The target is a VapC family toxin of a bacterial type II toxin-antitoxin system.

Target sequence: MSLGLLLESHAALWRIAAPDRLSGPARRALAEPRTRLHVSVVTAWELEMKAARGKLPLPPTLWGRMVEAGITFLPVSMAHALLAARLPLHHRDPIDRMIVAQAMTEGLTLVTKDPAAVAYGLPVLW

Starting nanobody (VHH), numbered sequentially along the chain: QVQLQESGGGLVEAGGSLRLSCLGSGLASSFYNVGWFRQAPGKEREFVASIYIKNDRTNYADSVKGRFTISRDNAKNTVYLQMSSLKPEDTAVYYCAGYTKTAERVWGQGTQVTVSS

Backbone model:
């Protein structure tokens, strides 16, 4: 089975808008043609909320460019929500905990600069 | 109620090998992941290795990469930690732990590993 990645919100934005901010290993994994790429719908919610409040300049083409890059958007299931609610507060941000829960439930490797995900027992790529 | 039980701990000389076992009732049907954590005296519990049940994807702490291997035998409901090139710094209580599909964190009771010089 090919490698499946879930890009944390910063990594997702950087993949499209600022690829030089990605680590070498992250860039190589994201460029591999057989790698399955995912971004959570909660990332879309988070980034669009920040843009709506003037906190983040968001390219208007961002979501279309993610689709063109082969990214599949991962919806939130009941299993994701229940696990996220019970995860310990290694990540205090509930969006970060949801993304961890989704990676765990779906068996995905999390692409993130923040190593705190290792405390949850997840594979992390950076 | 889902439970995890460790075994295989003991005393081993530096450079030696040891295999830990973690038996879990309904392991393949009940867990998203199972992994190993350890706690040395006076230290916080730390991650060692984990395996996703869905696809056998593994992850390792940097301190054990190349020396430890996590694996599982679905027919036996068991997750293994093969430890080699052991160092005194690996001395700890080793815990098996996982997240269930009902979103609960389950811990075993621990097994002592002591690595002597």
């Amino acid at each position: 089975m090919s490698l499946g990645l879930l890009l944390e919100s910063h990594a997702a934005l950087w993949r499209i808008a600022a690829p030089d901010r990605l680590s070498g290993p992250a860039r190589r994994a994201l460029a591999e043609p057989r790698t399955r790429l995912h971004v959570s719908v909660v990332t879309a919610w988070e980034l669009e909320m920040k843009a709506a409040r003037g906190k983040l300049p968001l390219p208007p083409t961002l979501w279309g460019r993610m689709v063109e890059a082969g990214i599949t958007f991962l919806p939130v299931s009941m299993a994701h929500a229940l696990l996220a609610a019970r995860l310990p507060l290694h990540h205090r941000d509930p969006i970060d905990r949801m993304i961890v829960a989704q990676a765990m439930t779906e068996g995905l490797t999390l692409v993130t600069k923040d190593p705190a995900a290792v405390a949850y027992g997840l594979p992390v790529l950076w | 109620q889902v439970q995890l039980q460790e075994s295989g701990g003991g005393l081993v000389e530096a450079g030696g090998s040891l295999r830990l076992s973690c038996l879990g009732s309904g392991l393949a049907s009940s867990f998203y992941n199972v992994g190993w954590f350890r706690q040395a005296p006076g230290k916080e519990r730390e991650f060692v290795a984990s395996i996703y049940i869905k696809n056998d994807r593994t992850n390792y702490a940097d301190s054990v990469k190349g020396r430890f291997t996590i694996s599982r035998d679905n027919a036996k409901n068991t997750v293994y930690l093969q430890m080699s090139s052991l160092k005194p710094e690996d001395t700890a209580v080793y815990y098996c732990a996982g997240y269930t599909k009902t979103a609960e964190r389950v811990w075993g009771q621990g097994t002592q590993v002591t690595v002597s010089s």

All structures and changes in binding described here are computed predictions, not measurements.

## Mutant 1: A103L

A103L, in the binder's CDR3, scores below the starting design. Leucine adds hydrophobic bulk, but neither version is placed reliably on the target, so contacts cannot explain the difference. The starting sequence remains the working design.

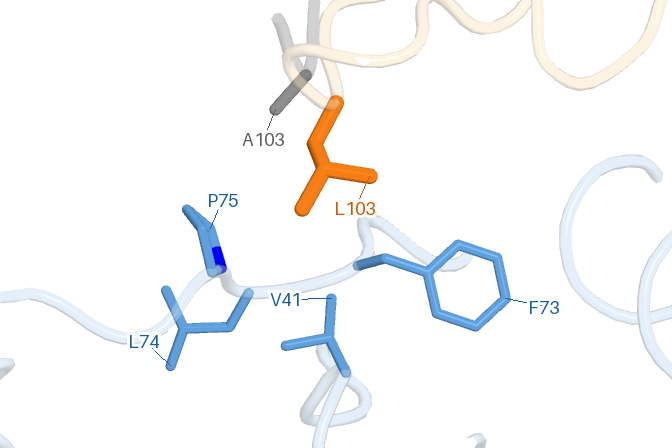
A103L near target V41, F73, L74 and P75, with the old binder overlaid on the new pose (old side chain gray, new one orange, target residues blue). Dashes in these pictures mark polar contacts in a single prediction; the text counts only contacts that most of the models share.

## Mutant 2: Y99K

Y99K, also in CDR3, gives a predicted loss and is not kept. An aromatic ring gives way to a flexible, positively charged chain, and the binding mode is uncertain with either.

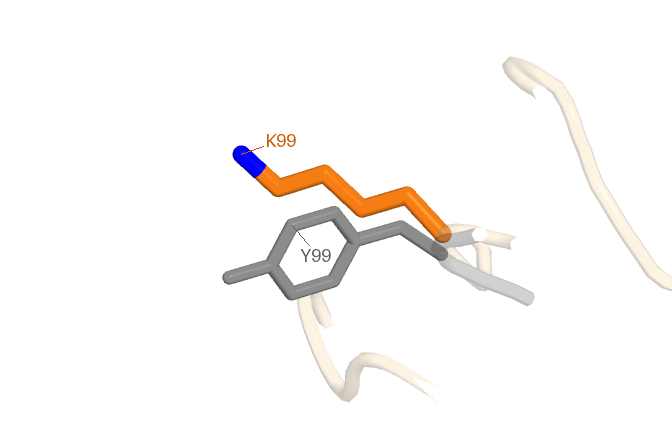
Y99K, with the old binder overlaid on the new pose and no target residue near enough to draw.

## Mutant 3: Y32R

With Y32R in CDR1, the nanobody scores below the working design. This is another exchange of tyrosine for a cation, again without a dependable model of the complex to interpret.

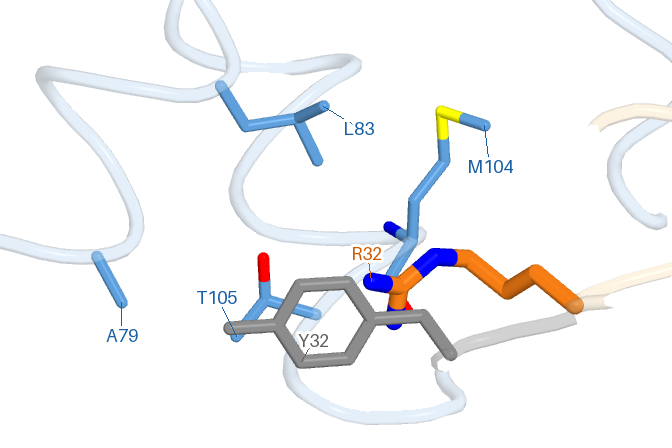
Y32R beside target A79, L83, M104 and T105.

## Mutant 4: Y99A

Y99A trims the CDR3 tyrosine to a methyl group, for a predicted loss. No contacts can be assigned, but the results for lysine and alanine together suggest that the ring is useful.

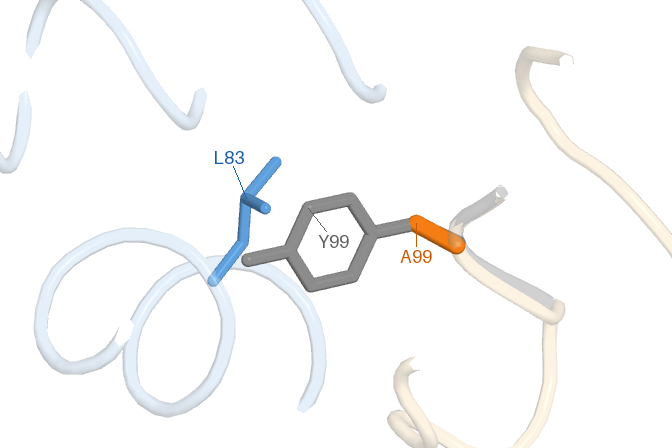
Y99A near target L83, with the old binder overlaid on the new pose.

## Mutant 5: Y32F

The CDR1 mutation Y32F scores below the working design. Only the hydroxyl is removed, so it may contribute something, although the docking is too uncertain to identify a partner for it.

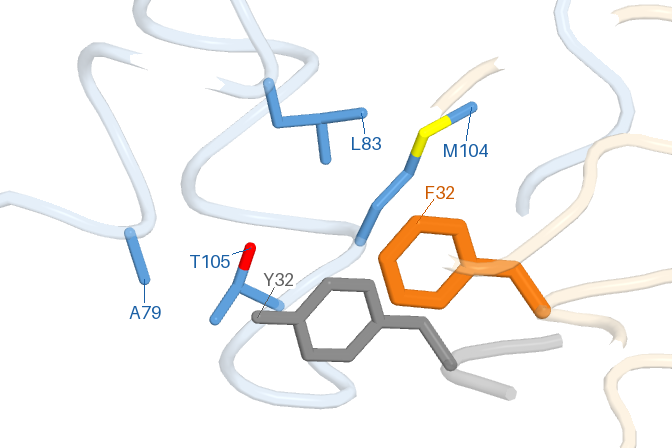
Y32F with target A79, L83, M104 and T105.

## Mutant 6: Y52I

In CDR2, Y52I brings a predicted loss. Isoleucine is hydrophobic but offers neither a flat ring nor a hydroxyl. With the nanobody's placement unresolved, it is unclear which matters.

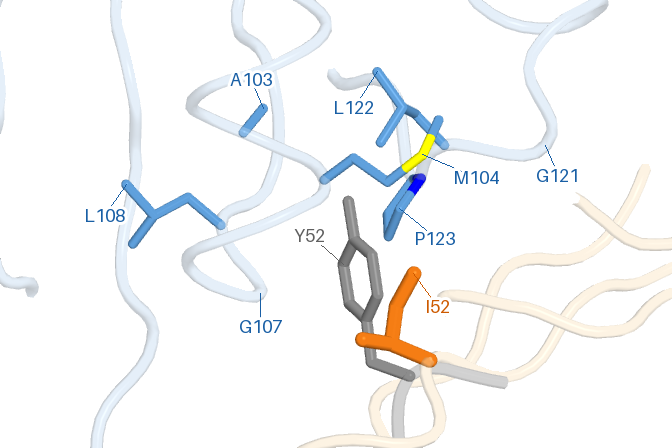
Y52I among target A103, M104, G107, L108 and P123.

## Mutant 7: N55K

N55K replaces a neutral CDR2 amide with a longer, charged side chain and scores below the working design. There is no trustworthy interface to account for this, and the starting sequence is retained.

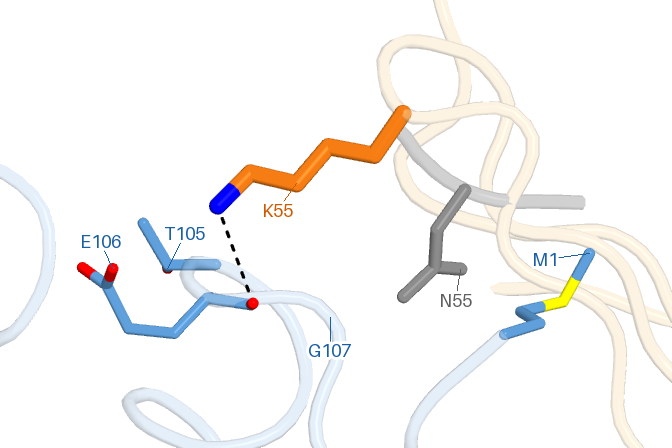
N55K near target M1, T105, E106 and G107.

## Mutant 8: N59Y

N59Y, in CDR2, produces a large predicted gain. The nanobody, previously without a reliable placement, now docks confidently, with Y59 lying against target V118, P123 and V124. A broad aromatic ring plausibly covers these nonpolar side chains better than a small polar amide can. The mutation is carried into the working design.

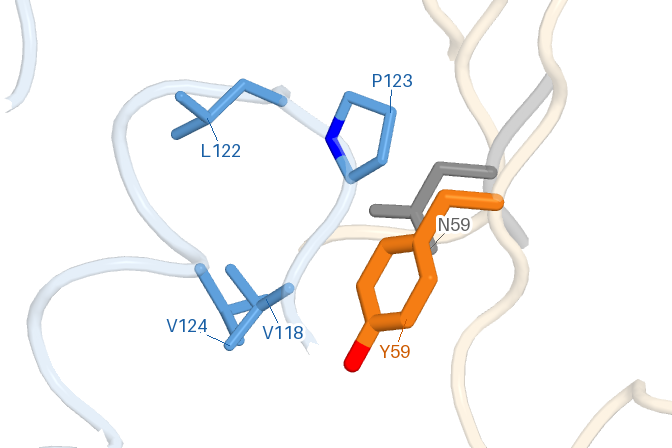
N59Y with target V118, L122, P123 and V124.

## Mutant 9: Y32R

Y32R, now made alongside N59Y, scores far below the working design. Before the mutation, this CDR1 tyrosine rests on target L83, M104 and T105; afterward, the complex is no longer well defined. A charged group probably suits this largely nonpolar patch poorly. Charge is unlikely to be the whole explanation, since phenylalanine also gives a loss in the starting sequence.

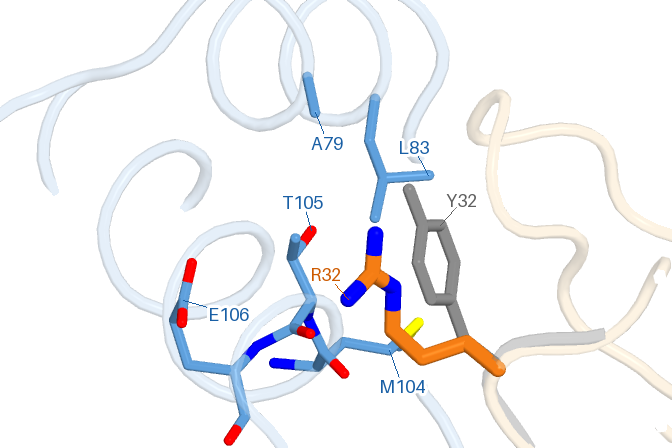
Y32R overlaid on the earlier design's pose, near target A79, L83, M104, T105 and E106.

## Mutant 10: Y99T

For Y99T in CDR3, the prediction is a loss. Tyrosine spans target L87, P88 and M104, whereas threonine reaches only M104. Elsewhere, binder N33, F47 and A103 lose their packing against target M104, G121 and L83, respectively.

Binder N33 and R105 gain hydrogen bonds to the backbone of target Y120, and R105 also settles against that residue, but these apparently do not compensate. Together with the lysine and alanine mutants, this suggests that position 99 benefits from a large ring.

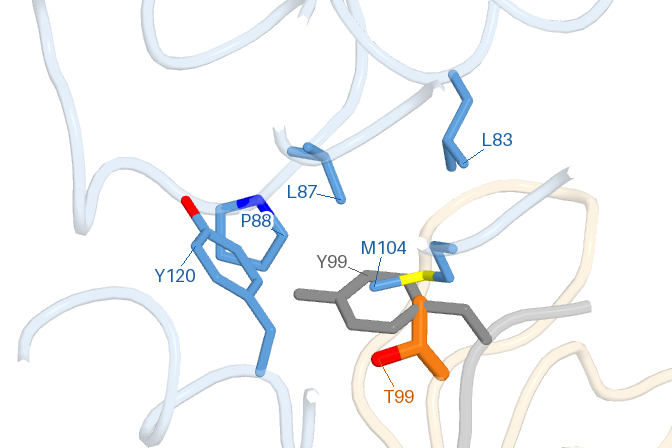
Y99T among target L83, L87, P88, M104 and Y120.

## Mutant 11: S50E

S50E, in CDR2, causes a large predicted loss. The serine sits against target G121 and hydrogen-bonds to its backbone, while the glutamate mutant cannot be positioned with confidence. Glycine allows a close approach, which likely leaves too little room for a longer side chain and its charge.

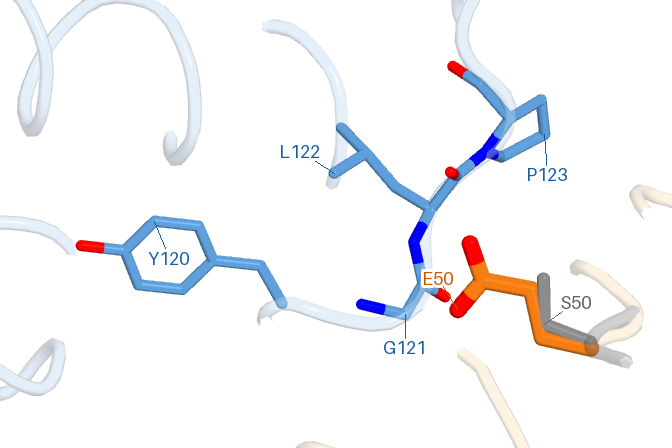
S50E overlaid on the earlier design's pose, beside target Y120, G121, L122 and P123.

## Mutant 12: R105L

The CDR3 mutation R105L scores above the working design. Arginine only grazes target A119 and Y120, and leucine makes similarly slight contact with target P88. Binder Y32 and N33 also stop packing against target M104, so the contacts do not readily explain the gain. An uncharged side chain may simply be easier to accommodate at this edge. The working design now carries N59Y and R105L.

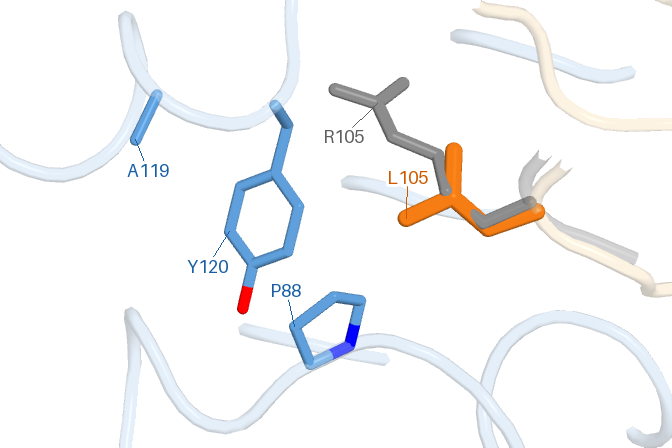
R105L near target P88, A119 and Y120.

## Mutant 13: T58Y

T58Y, in CDR2, results in a predicted loss. Threonine has no persistent contact with the target, and tyrosine merely brushes target P123. Unlike the ring at neighboring binder position 59, this one finds little surface to cover, though that does not explain why it scores below threonine.

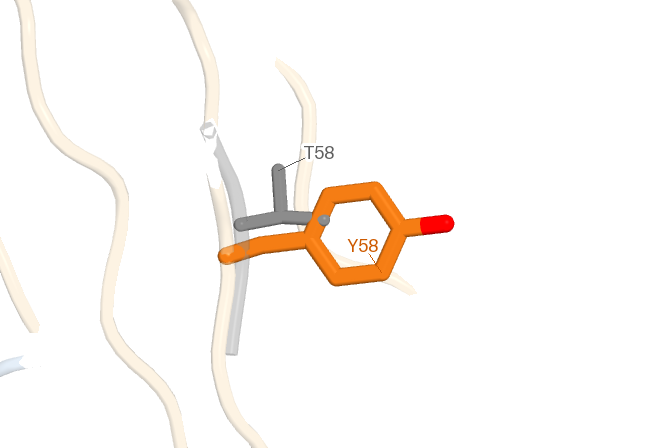
T58Y, with no target residue close enough to be drawn.

## Mutant 14: N33L

With N33L in CDR1, the nanobody scores far above the working design. Asparagine hydrogen-bonds to the backbone of target G121; leucine gives up that bond and nestles against target M104 and L122. Burying these hydrophobic side chains is probably worth more than the polar contact.

The surroundings adjust as well. Binder Y32 regains target M104 and binder L105 now packs against P88, while binder Y52 and Y99 lose their packing with L122 and L83, respectively. N33L joins N59Y and R105L in the working design.

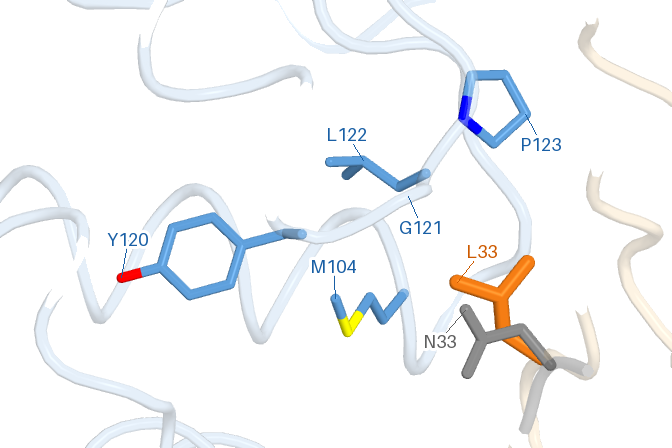
N33L with target M104, Y120, G121, L122 and P123.

## Mutant 15: T102Q

T102Q, in CDR3, scores about level with the working design and is not adopted. T102 hydrogen-bonds to target R86 through its own backbone, whereas Q102 makes only glancing contact with that arginine. The bond may therefore contribute little.

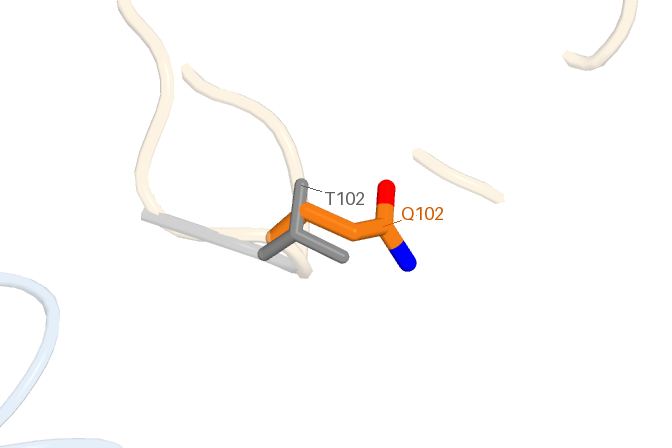
T102Q, with no target residue within drawing range.

## Mutant 16: Y52R

Y52R, in CDR2, leads to a large predicted loss. The tyrosine hydrogen-bonds to the backbones of target A103 and L108 and fits against M104, G107, L108 and P123. With arginine, the model no longer settles on a reliable binding mode. Since isoleucine also gives a loss in the starting sequence, the site seems to favor a flat ring combined with a well-placed hydroxyl.

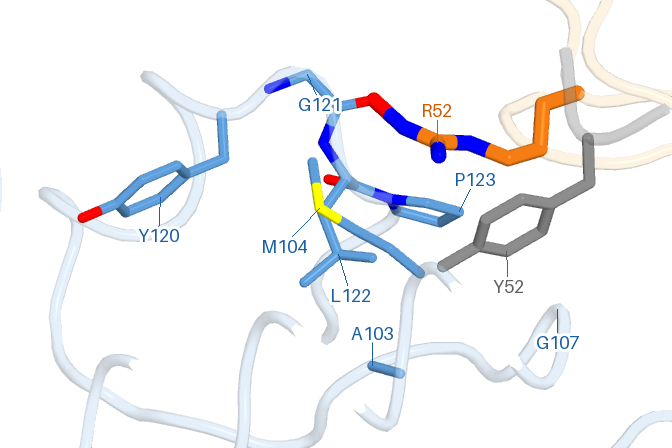
Y52R among target A103, M104, G107, L122 and P123.

## Final design

The best design combines N33L, N59Y and R105L. It scores far above the starting nanobody, and its interface is predicted with confidence.

Final sequence: QVQLQESGGGLVEAGGSLRLSCLGSGLASSFYLVGWFRQAPGKEREFVASIYIKNDRTYYADSVKGRFTISRDNAKNTVYLQMSSLKPEDTAVYYCAGYTKTAELVWGQGTQVTVSS

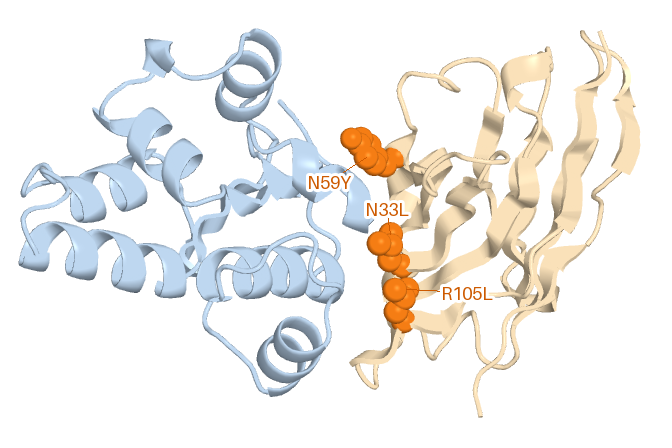
The whole final complex, with the target pale blue, the binder pale orange and the side chains from N33L, N59Y and R105L as orange spheres.

## What the target wants from a binder

The predictions favor hydrophobic coverage of the surface formed by the target's helical M104 and its L122–V124 loop segment. The largest gains come from replacing asparagines here: tyrosine at binder position 59 covers L122, P123 and V124 in the final model, and leucine at 33 bridges M104 and L122. Leucine is also preferred to arginine at binder position 105, beside target P88, for less evident reasons.

The binder's original tyrosines at 32, 52 and 99 score above every replacement tried. Y32 covers target L83, M104 and T105. Y52 combines packing with hydrogen bonds to the target backbone at A103 and L108, and Y99 lies against L87, P88 and M104 while bonding to the backbone of Y120. Small residues appear to suit binder position 50, where serine meets target G121, and position 103, where alanine meets target L82, L83 and R86.

The final model also has binder framework residue F47 against target V118 and G121, binder R57 against L3, and binder K54 in a salt bridge with E106, though none of these binder positions is tested by mutation. Binder N55 bonds to the backbone of target G107 and is preferred to lysine in the starting sequence.

Overall, the predictions disfavor charged replacements at binder positions 32, 50, 52 and 99, removal of the interface tyrosines, and added bulk at 58 or 103. They favor rings and aliphatic side chains over the target's nonpolar surface, with neutral hydrogen-bonding groups where its backbone is exposed.